Antibody swaps against a bacterial DUF3791 domain-containing protein

Target sequence: MTNEMKFFLFLIERYAAAKDRLTGDVLREWDERGVTQRIFNNYETYHQERLENAFEDIDSLLTTGRHAW

Starting antibody Fv, numbered sequentially along each chain: VH: QVQLVQSGGGVVQPRRSLRLSCAASGFTLSDYAMHWVRQAPGKGLEWVAVIGRYFDISYYADSVKGRFTVSRDNSKNTLYLQMNSLRAEDTSVYYCARLESVLRPGGRIIRAFDTWGQGTLVTVSS VL: QPVLTQPPSASGSPGQRVTISCSGSSSNIGDSDINWYQQLPGTAPKLLIYSNNNRPSGVPDRFSGSKSGTSASLAISGLQSEDEAVYYCAAKDSSRSYSTVFGGGTKLTVL

In silico complex, binder last:
């Protein structure tokens, strides 16, 4: 498993936990909103961030379609 | 209080190796993304490498990719740059730098090198 | 060949106001915040301005920054001899979001 995939799994699990949701339900929502690949591809930025910053960015993508920064 | 202290530089011949050290105090190194930035004599700053907060994910400038490796030892709170196959153009002062990344009230991100080591000169000459 | 373009030099007399420009593109300054670093002779760079116009603790208020479109500016008012240094702008570039791009640096001389 690549480091990028390990990071993505870590990220979605921590995001789901912070939202009190099941990871599978989060993934389905991200897929339905068409943002899963964008979130995955942003590992170059997110791996340097505090997770709270990454979560805020993901929420911005879901609500506005734009990055928080 | 927060400090980065560097060591390990010197004069080396081309195609040889050298390891730079960057010891952190006043903070836990693994809580931050850590970068290496270099400066050739009389020149500007050039980004070299990063090691991230998670899973030791690292990226490199094209000029050093395949030759340099960034790493850290959390038990010693120390960052390293292993430089192999050194070339004359690698001659520089090497800085380690801590990337601070915080949200501000209102959702703005701060991303800046808030702490720098003192620099370590590496001279590659025949 | 720096991604961010700065004038190579600037000068002013004590007490004057000097500005240092930084030009980039939509993929860096146009899309992210800019930081400024001061490098005094023989020393490591020091963070001077972050997030376009904010000063860290210990940086005097005579240093200020601004950003408009794909350009940024550092202003130094009440110029002092200790301000003689090289000033670098820096930003993220979306083409290589893991790194930082620096301007070429502006050497400020106090006359």
């Amino acid at each position: 498993m690549t480091n990028e995939m390990k990071f993505f799994l870590f990220l979605i699990e921590r995001y789901a936990a912070a939202k009190d949701r099941l990871t599978g339900d989060v993934l389905r929502e991200w897929d339905e909103r068409g943002v899963t690949q964008r979130i995955f591809n942003n590992y170059e930025t997110y791996h340097q961030e505090r997770l709270e910053n990454a979560f805020e960015d993901i929420d911005s993508l879901l609500t506005t379609g734009r990055h928080a920064w | 209080q927060v400090q980065l202290v560097q060591s390990g530089g010197g004069v080396v011949q081309p195609r040889r190796s050298l390891r730079l050290s960057c010891a952190a105090s006043g903070f836990t190194l693994s809580d931050y993304a850590m970068h290496w930035v270099r400066q050739a004599p009389g020149k500007g700053l050039e980004w070299v490498a990063v090691i991230g907060r998670y899973f030791d994910i690292s990226y490199y400038a094209d000029s050093v990719k395949g030759r340099f490796t960034v790493s850290r030892d959390n038990s010693k709170n120390t960052l390293y740059l292993q430089m192999n196959s050194l070339r004359a153009e690698d001659t520089s002062v090497y800085y380690c730098a801590r990337l601070e990344s915080v949200l501000r009230p209102g959702g703005r991100i701060i991303r800046a090198f808030d702490t720098w080591g003192q620099g370590t000169l590496v001279t590659v000459s025949s | 060949q720096p991604v961010l373009t700065q004038p190579p030099s600037a000068s002013g007399s004590p007490g004057q106001r000097v500005t240092i420009s930084c030009s980039g593109s939509s993929s860096n300054i146009g899309d992210s915040d800019i930081n400024w670093y001061q490098q005094l002779p023989g020393t490591a760079p020091k963070l001077l301005i972050y997030s376009n116009n904010n000063r860290p603790s210990g940086v005097p208020d005579r240093f200020s920054g601004s950003k408009s479109g794909t350009s940024a500016s550092l202003a130094i008012s009440g110029l002092q001899s200790e301000d003689e240094a090289v000033y670098y702008c820096a930003a993220k570039d979306s083409s290589r979001s893991y790194s930082t791009v620096f301007g070429g640096g502006t050497k400020l001389t106090v006359l």

Every structure and binding outcome here comes from computation, not experiment.

Problem: The starting design is the first template. What does V50I in the CDR2 loop of VH do?

Solution: It ranks worse and is dropped. VH Val50 rests against target Gln48. A larger side chain may crowd that spot, but the candidate has no reliable structure to confirm this.

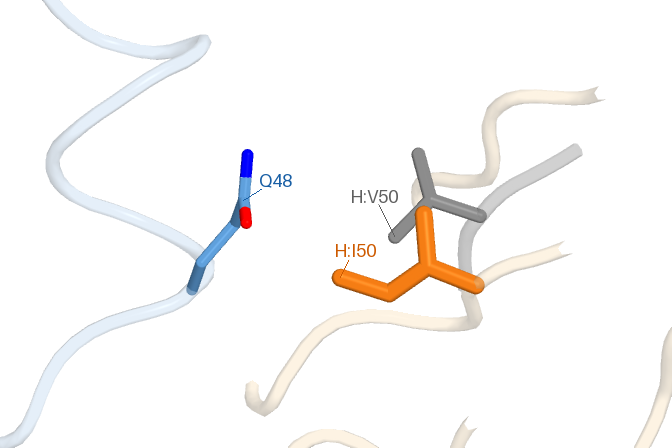
VH V50I beside target Gln48, with the old side chain gray, the new one orange and the target blue. Dashes in these pictures mark polar contacts in a single prediction; the discussion ignores those that don't recur across predictions.

Problem: How does VH R53W + VL S97R fare?

Solution: Binding is predicted to be weaker. VH Arg53 hydrogen-bonds to the target backbone at His47 and Gln48, and VL Ser97 to target Glu44 and Thr45. The bulkier pair cannot be placed reliably, and neither swap can be blamed alone.

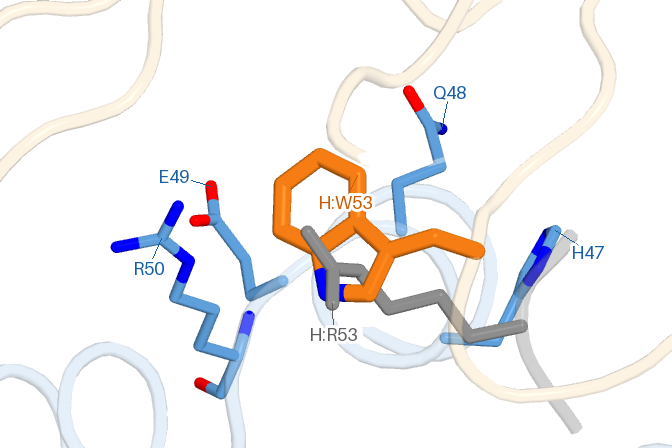
VH R53W with target His47, Gln48, Glu49 and Arg50.

Problem: What about S97T alone, in VL CDR3?

Solution: It is computed to be unfavorable. Threonine keeps a hydroxyl but loses serine's hydrogen bonds to target Glu44 and Thr45, perhaps because its methyl group hinders their alignment. VH Ser101 also loses its backbone bond to target Asn53.

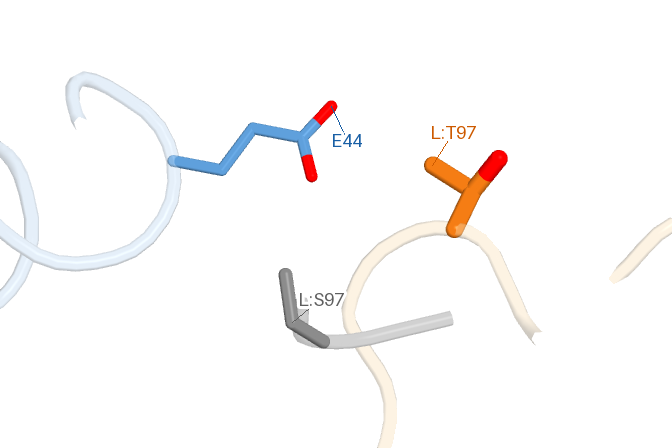
VL S97T near target Glu44, with the old binder overlaid on the new pose.

Problem: What follows from I57M in VH CDR2?

Solution: This candidate is predicted to bind more tightly and becomes the template. Methionine retains isoleucine's contacts with target Asn3, Phe7 and His47 and adds Glu4 and Tyr43, while VH Tyr59 gains a hydrogen bond to target Glu4. The longer, unbranched chain probably fits this helical surface better.

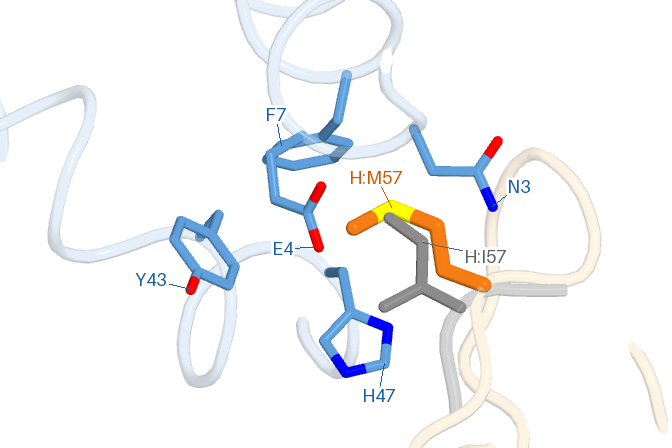
VH I57M among target Asn3, Glu4, Phe7, Tyr43 and His47.

Problem: How does VH G52H+Y59L, in the same loop, compare?

Solution: It ranks far worse. VH Gly52 only grazes target His47, while VH Tyr59 bonds to target Glu4 and lies against Tyr43, Glu44 and His47. Histidine may need too much room, and leucine lacks the hydroxyl, but without a dependable pose both explanations are guesses.

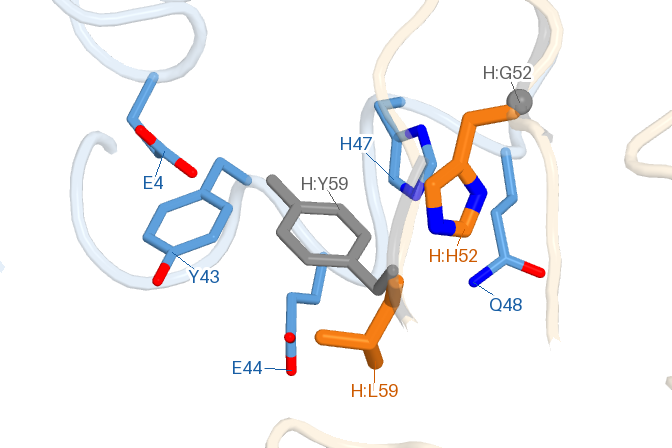
VH G52H+Y59L overlaid on the template's pose, near target Glu4, Tyr43 and His47.

Problem: What happens with VH A33H+Y54M, spanning CDR1 and CDR2?

Solution: The pair is predicted to be highly damaging. Small VH Ala33 sits against target Gln48. VH Tyr54 touches target Phe7, Phe10, His47 and Leu51 and bonds to the backbone of Glu49 and Leu51. Crowding or loss of the phenol ring could be responsible, though the new pose is uncertain.

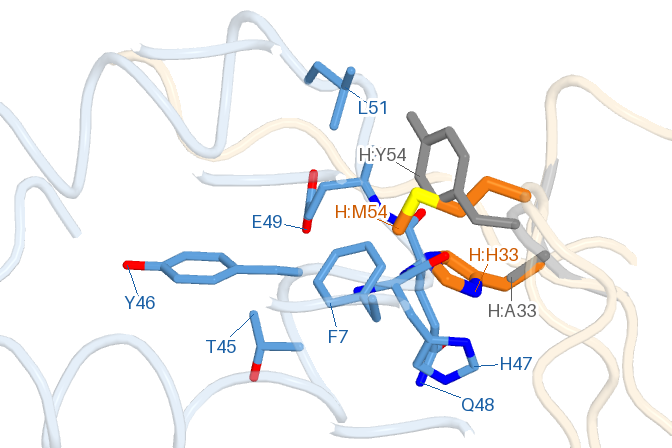
VH A33H+Y54M overlaid on the template's pose, near target Phe7, Gln48 and Leu51.

Problem: Where does VH M57A rank?

Solution: It ranks far worse, so methionine stays. Alanine merely brushes target His47, giving up Asn3, Glu4, Phe7 and Tyr43, and VH Tyr59 loses its bond to target Glu4. Together with the isoleucine result, this suggests that reach matters here.

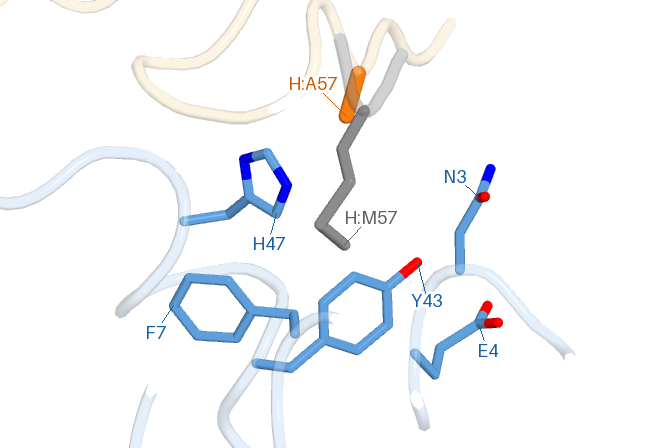
VH M57A with target Asn3, Glu4, Phe7, Tyr43 and His47.

Problem: What is the effect of V102G+I109R in VH CDR3?

Solution: It is computed to be favorable, and both swaps are kept. VH Arg109 touches target Trp69, as isoleucine does, and adds a salt bridge to target Glu56. VH residue 102 hardly meets the target either way. The charge pair is a plausible cause, but is not tested alone.

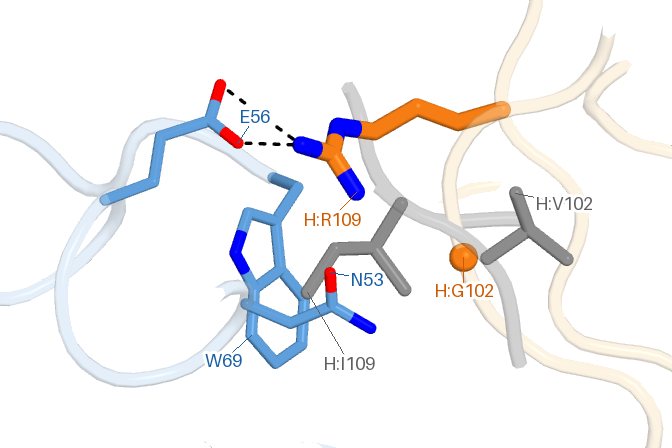
VH V102G+I109R near target Asn53, Glu56 and Trp69, with the old binder overlaid on the new pose.

Problem: How does VH S101K+G102R fare in that loop?

Solution: Much weaker binding is predicted. VH Lys101 replaces serine's hydrogen bond to target Glu49 with a salt bridge and bonds to the target Thr45 backbone, while VH Arg102 makes little contact. However, VH Arg109 loses its bridge to target Glu56, and VH Arg53 and Arg111 lose bonds to target Gln48. The added bulk and charge may unsettle this network.

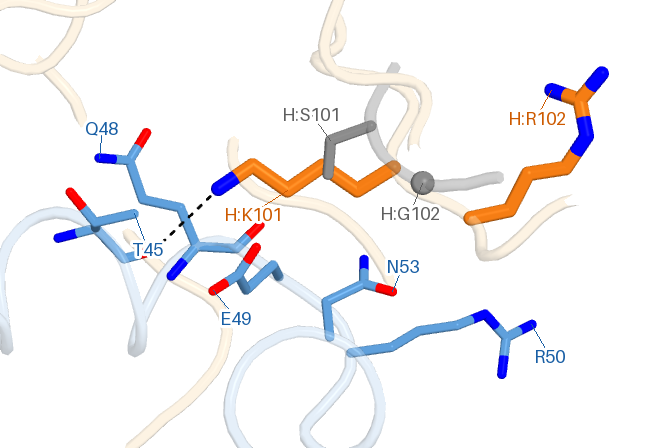
VH S101K+G102R with target Thr45, Gln48, Glu49 and Asn53.

Problem: What does F55E in VH CDR2 do?

Solution: It is computed to be strongly unfavorable. Phenylalanine covers target Lys6, Phe7 and Phe10, whereas glutamate scarcely reaches Phe10. New bonds to target Glu49 elsewhere come with lost contacts to Glu4 and Gln48. A carboxylate probably suits this largely aromatic patch poorly.

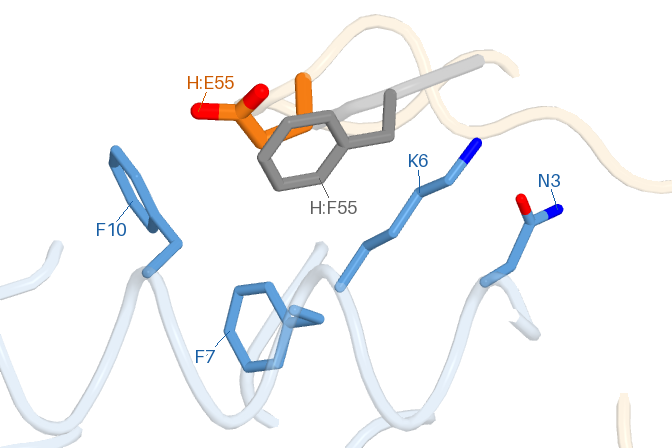
VH F55E beside target Asn3, Lys6, Phe7 and Phe10.

Problem: What about L99Y+E100D in VH CDR3?

Solution: The pair is predicted to be advantageous and joins the template. VH Tyr99 keeps leucine's contact with target Gln48 and adds packing and a hydrogen bond to Glu49. Nearby bonds rearrange, with VH Ser101 losing one to target Glu49 and VH Arg111 one to target Gln48. Neither acid at VH 100 contacts the target steadily, so tyrosine seems the likelier contributor, though it is not isolated.

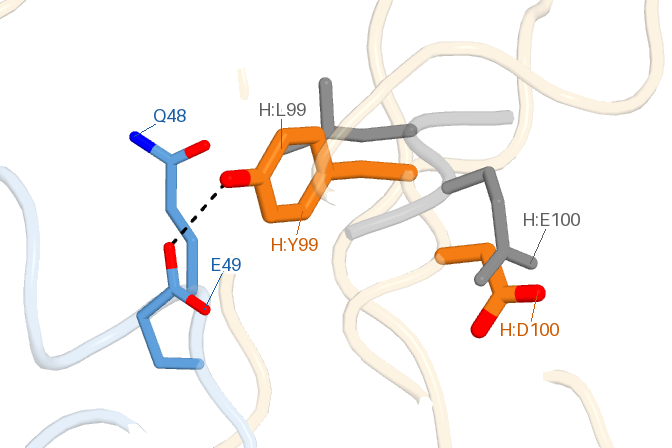
VH L99Y+E100D with target Gln48 and Glu49.

Problem: How does VH Y59P + VL Y98D compare?

Solution: It is predicted to bind far more weakly. VH Pro59 keeps target His47 but loses Tyr43 and the Glu4 hydrogen bond. In CDR3, VL Tyr98 lies against target Glu44, Thr45 and His67, bonding to the last, whereas aspartate only skims Glu44. Losing both rings and bringing two acids together may each contribute.

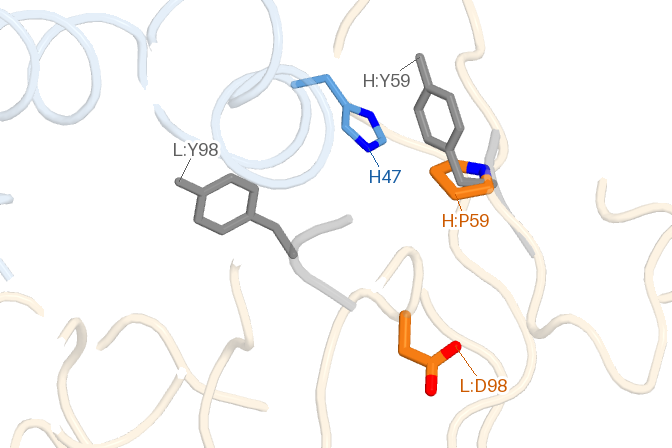
VH Y59P + VL Y98D with target His47, the old binder overlaid on the new pose.

Problem: What follows from VH Y54Q?

Solution: The candidate ranks worse. Glutamine retains target Phe10 but loses Phe7, His47, Leu51 and the bond to the Glu49 backbone. A flexible amide apparently cannot replace a ring that offers both a broad face and a hydroxyl.

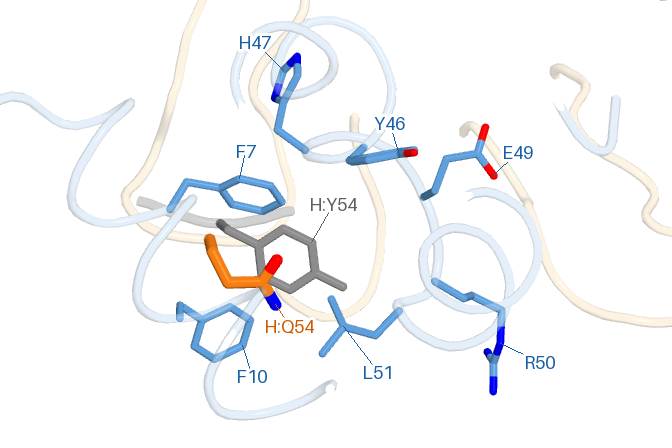
VH Y54Q among target Phe7, Phe10, His47, Glu49 and Leu51.

Problem: What happens when VH M57I+R109I restores two starting residues?

Solution: The change is predicted to be very damaging. VH Ile57 loses target Glu4 and Tyr43, though it gains a backbone bond to His47, and uncharged VH Ile109 cannot form the bridge to target Glu56. This fits the earlier gains without showing which loss costs more.

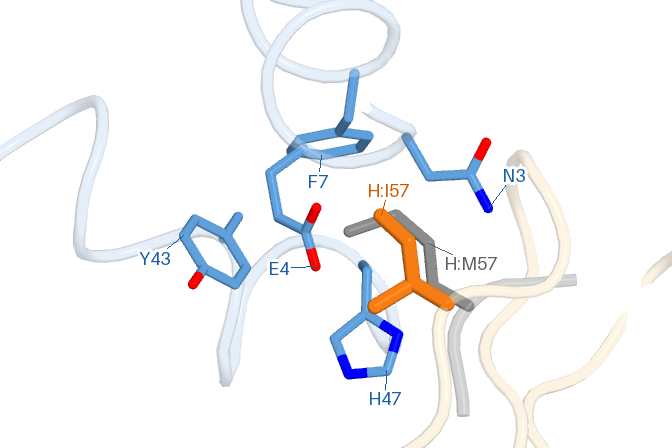
VH M57I with target Asn3, Glu4, Phe7, Tyr43 and His47.

Problem: And when VH Y99L+G102V restores two others?

Solution: Predicted binding weakens. VH Leu99 still meets target Gln48 but no longer Glu49, and VH Val102 makes little contact. VH Ser101 regains its bond to target Glu49 but loses one to the Arg50 backbone. Tyrosine again looks useful, although glycine's flexibility could also matter.

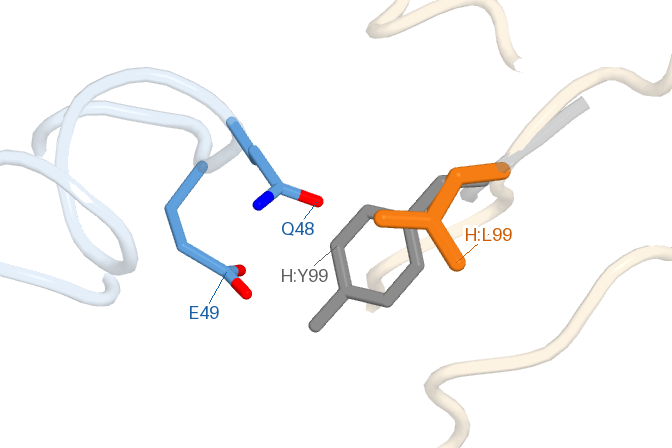
VH Y99L beside target Gln48 and Glu49.

Problem: What is the effect of R111L in VH CDR3?

Solution: The swap is computed to be unfavorable. Leucine still touches target Glu49 but loses arginine's salt bridge to it and the contact with target Trp69. VH Tyr99 also lets go of target Glu49. VH Arg109 now pairs with that acid, apparently without making up the loss.

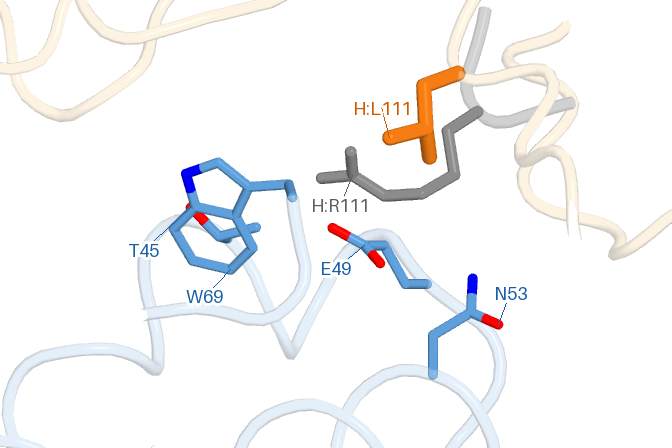
VH R111L with target Thr45, Glu49, Asn53 and Trp69.

Problem: How does VH R111Y + VL Y98E fare?

Solution: It ranks worse, leaving the template unchanged. VH Tyr111 offers target Glu49 a hydrogen bond instead of a salt bridge and loses Trp69. VL Glu98 has no stable contact in place of tyrosine's with target Glu44, Thr45 and His67. Either swap could account for the result.

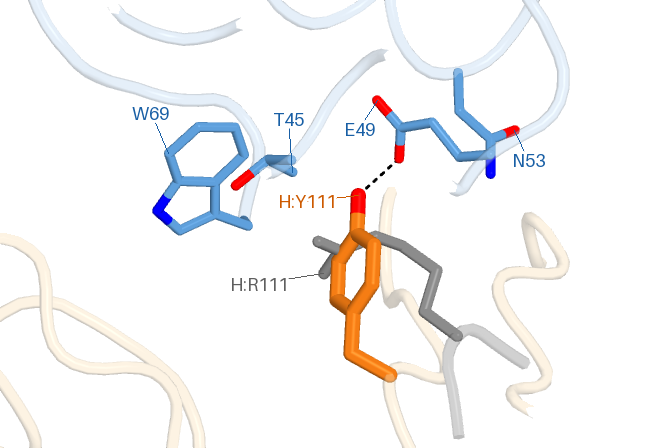
VH R111Y with target Thr45, Glu49, Asn53 and Trp69.

The best design carries VH I57M+L99Y+E100D+V102G+I109R, with VL unchanged. It ranks far better than the start, and its interface is predicted with confidence.

Final sequence: VH: QVQLVQSGGGVVQPRRSLRLSCAASGFTLSDYAMHWVRQAPGKGLEWVAVIGRYFDMSYYADSVKGRFTVSRDNSKNTLYLQMNSLRAEDTSVYYCARYDSGLRPGGRRIRAFDTWGQGTLVTVSS VL: QPVLTQPPSASGSPGQRVTISCSGSSSNIGDSDINWYQQLPGTAPKLLIYSNNNRPSGVPDRFSGSKSGTSASLAISGLQSEDEAVYYCAAKDSSRSYSTVFGGGTKLTVL

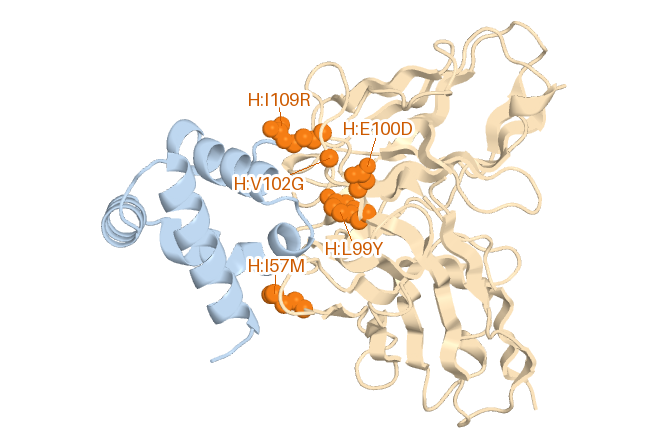
The final complex, with the target pale blue, the binder pale orange and side chains differing from the start as orange spheres.

The predictions favor aromatic VH Tyr54 and Phe55 against target Phe7 and Phe10, with long, flexible VH Met57 and hydrogen-bonding VH Tyr59 reaching target Glu4 and Tyr43. On the acidic surface they favor VH Tyr99 and Arg111 at target Glu49, VH Arg109 at target Glu56, and hydroxyl-bearing VL Ser97 and Tyr98 beside target Glu44. Support for VH 59, 99 and 109 and VL 98 comes only from paired swaps.

They disfavor shortening VH 57, replacing the rings at VH 54 or 55 with polar chains, removing the charge at VH 111, and enlarging VH 50 or VL 97. Less certainly, paired swaps argue against bulk at VH 33 and 52, acids at VL 98, and extra positive side chains at VH 101 and 102.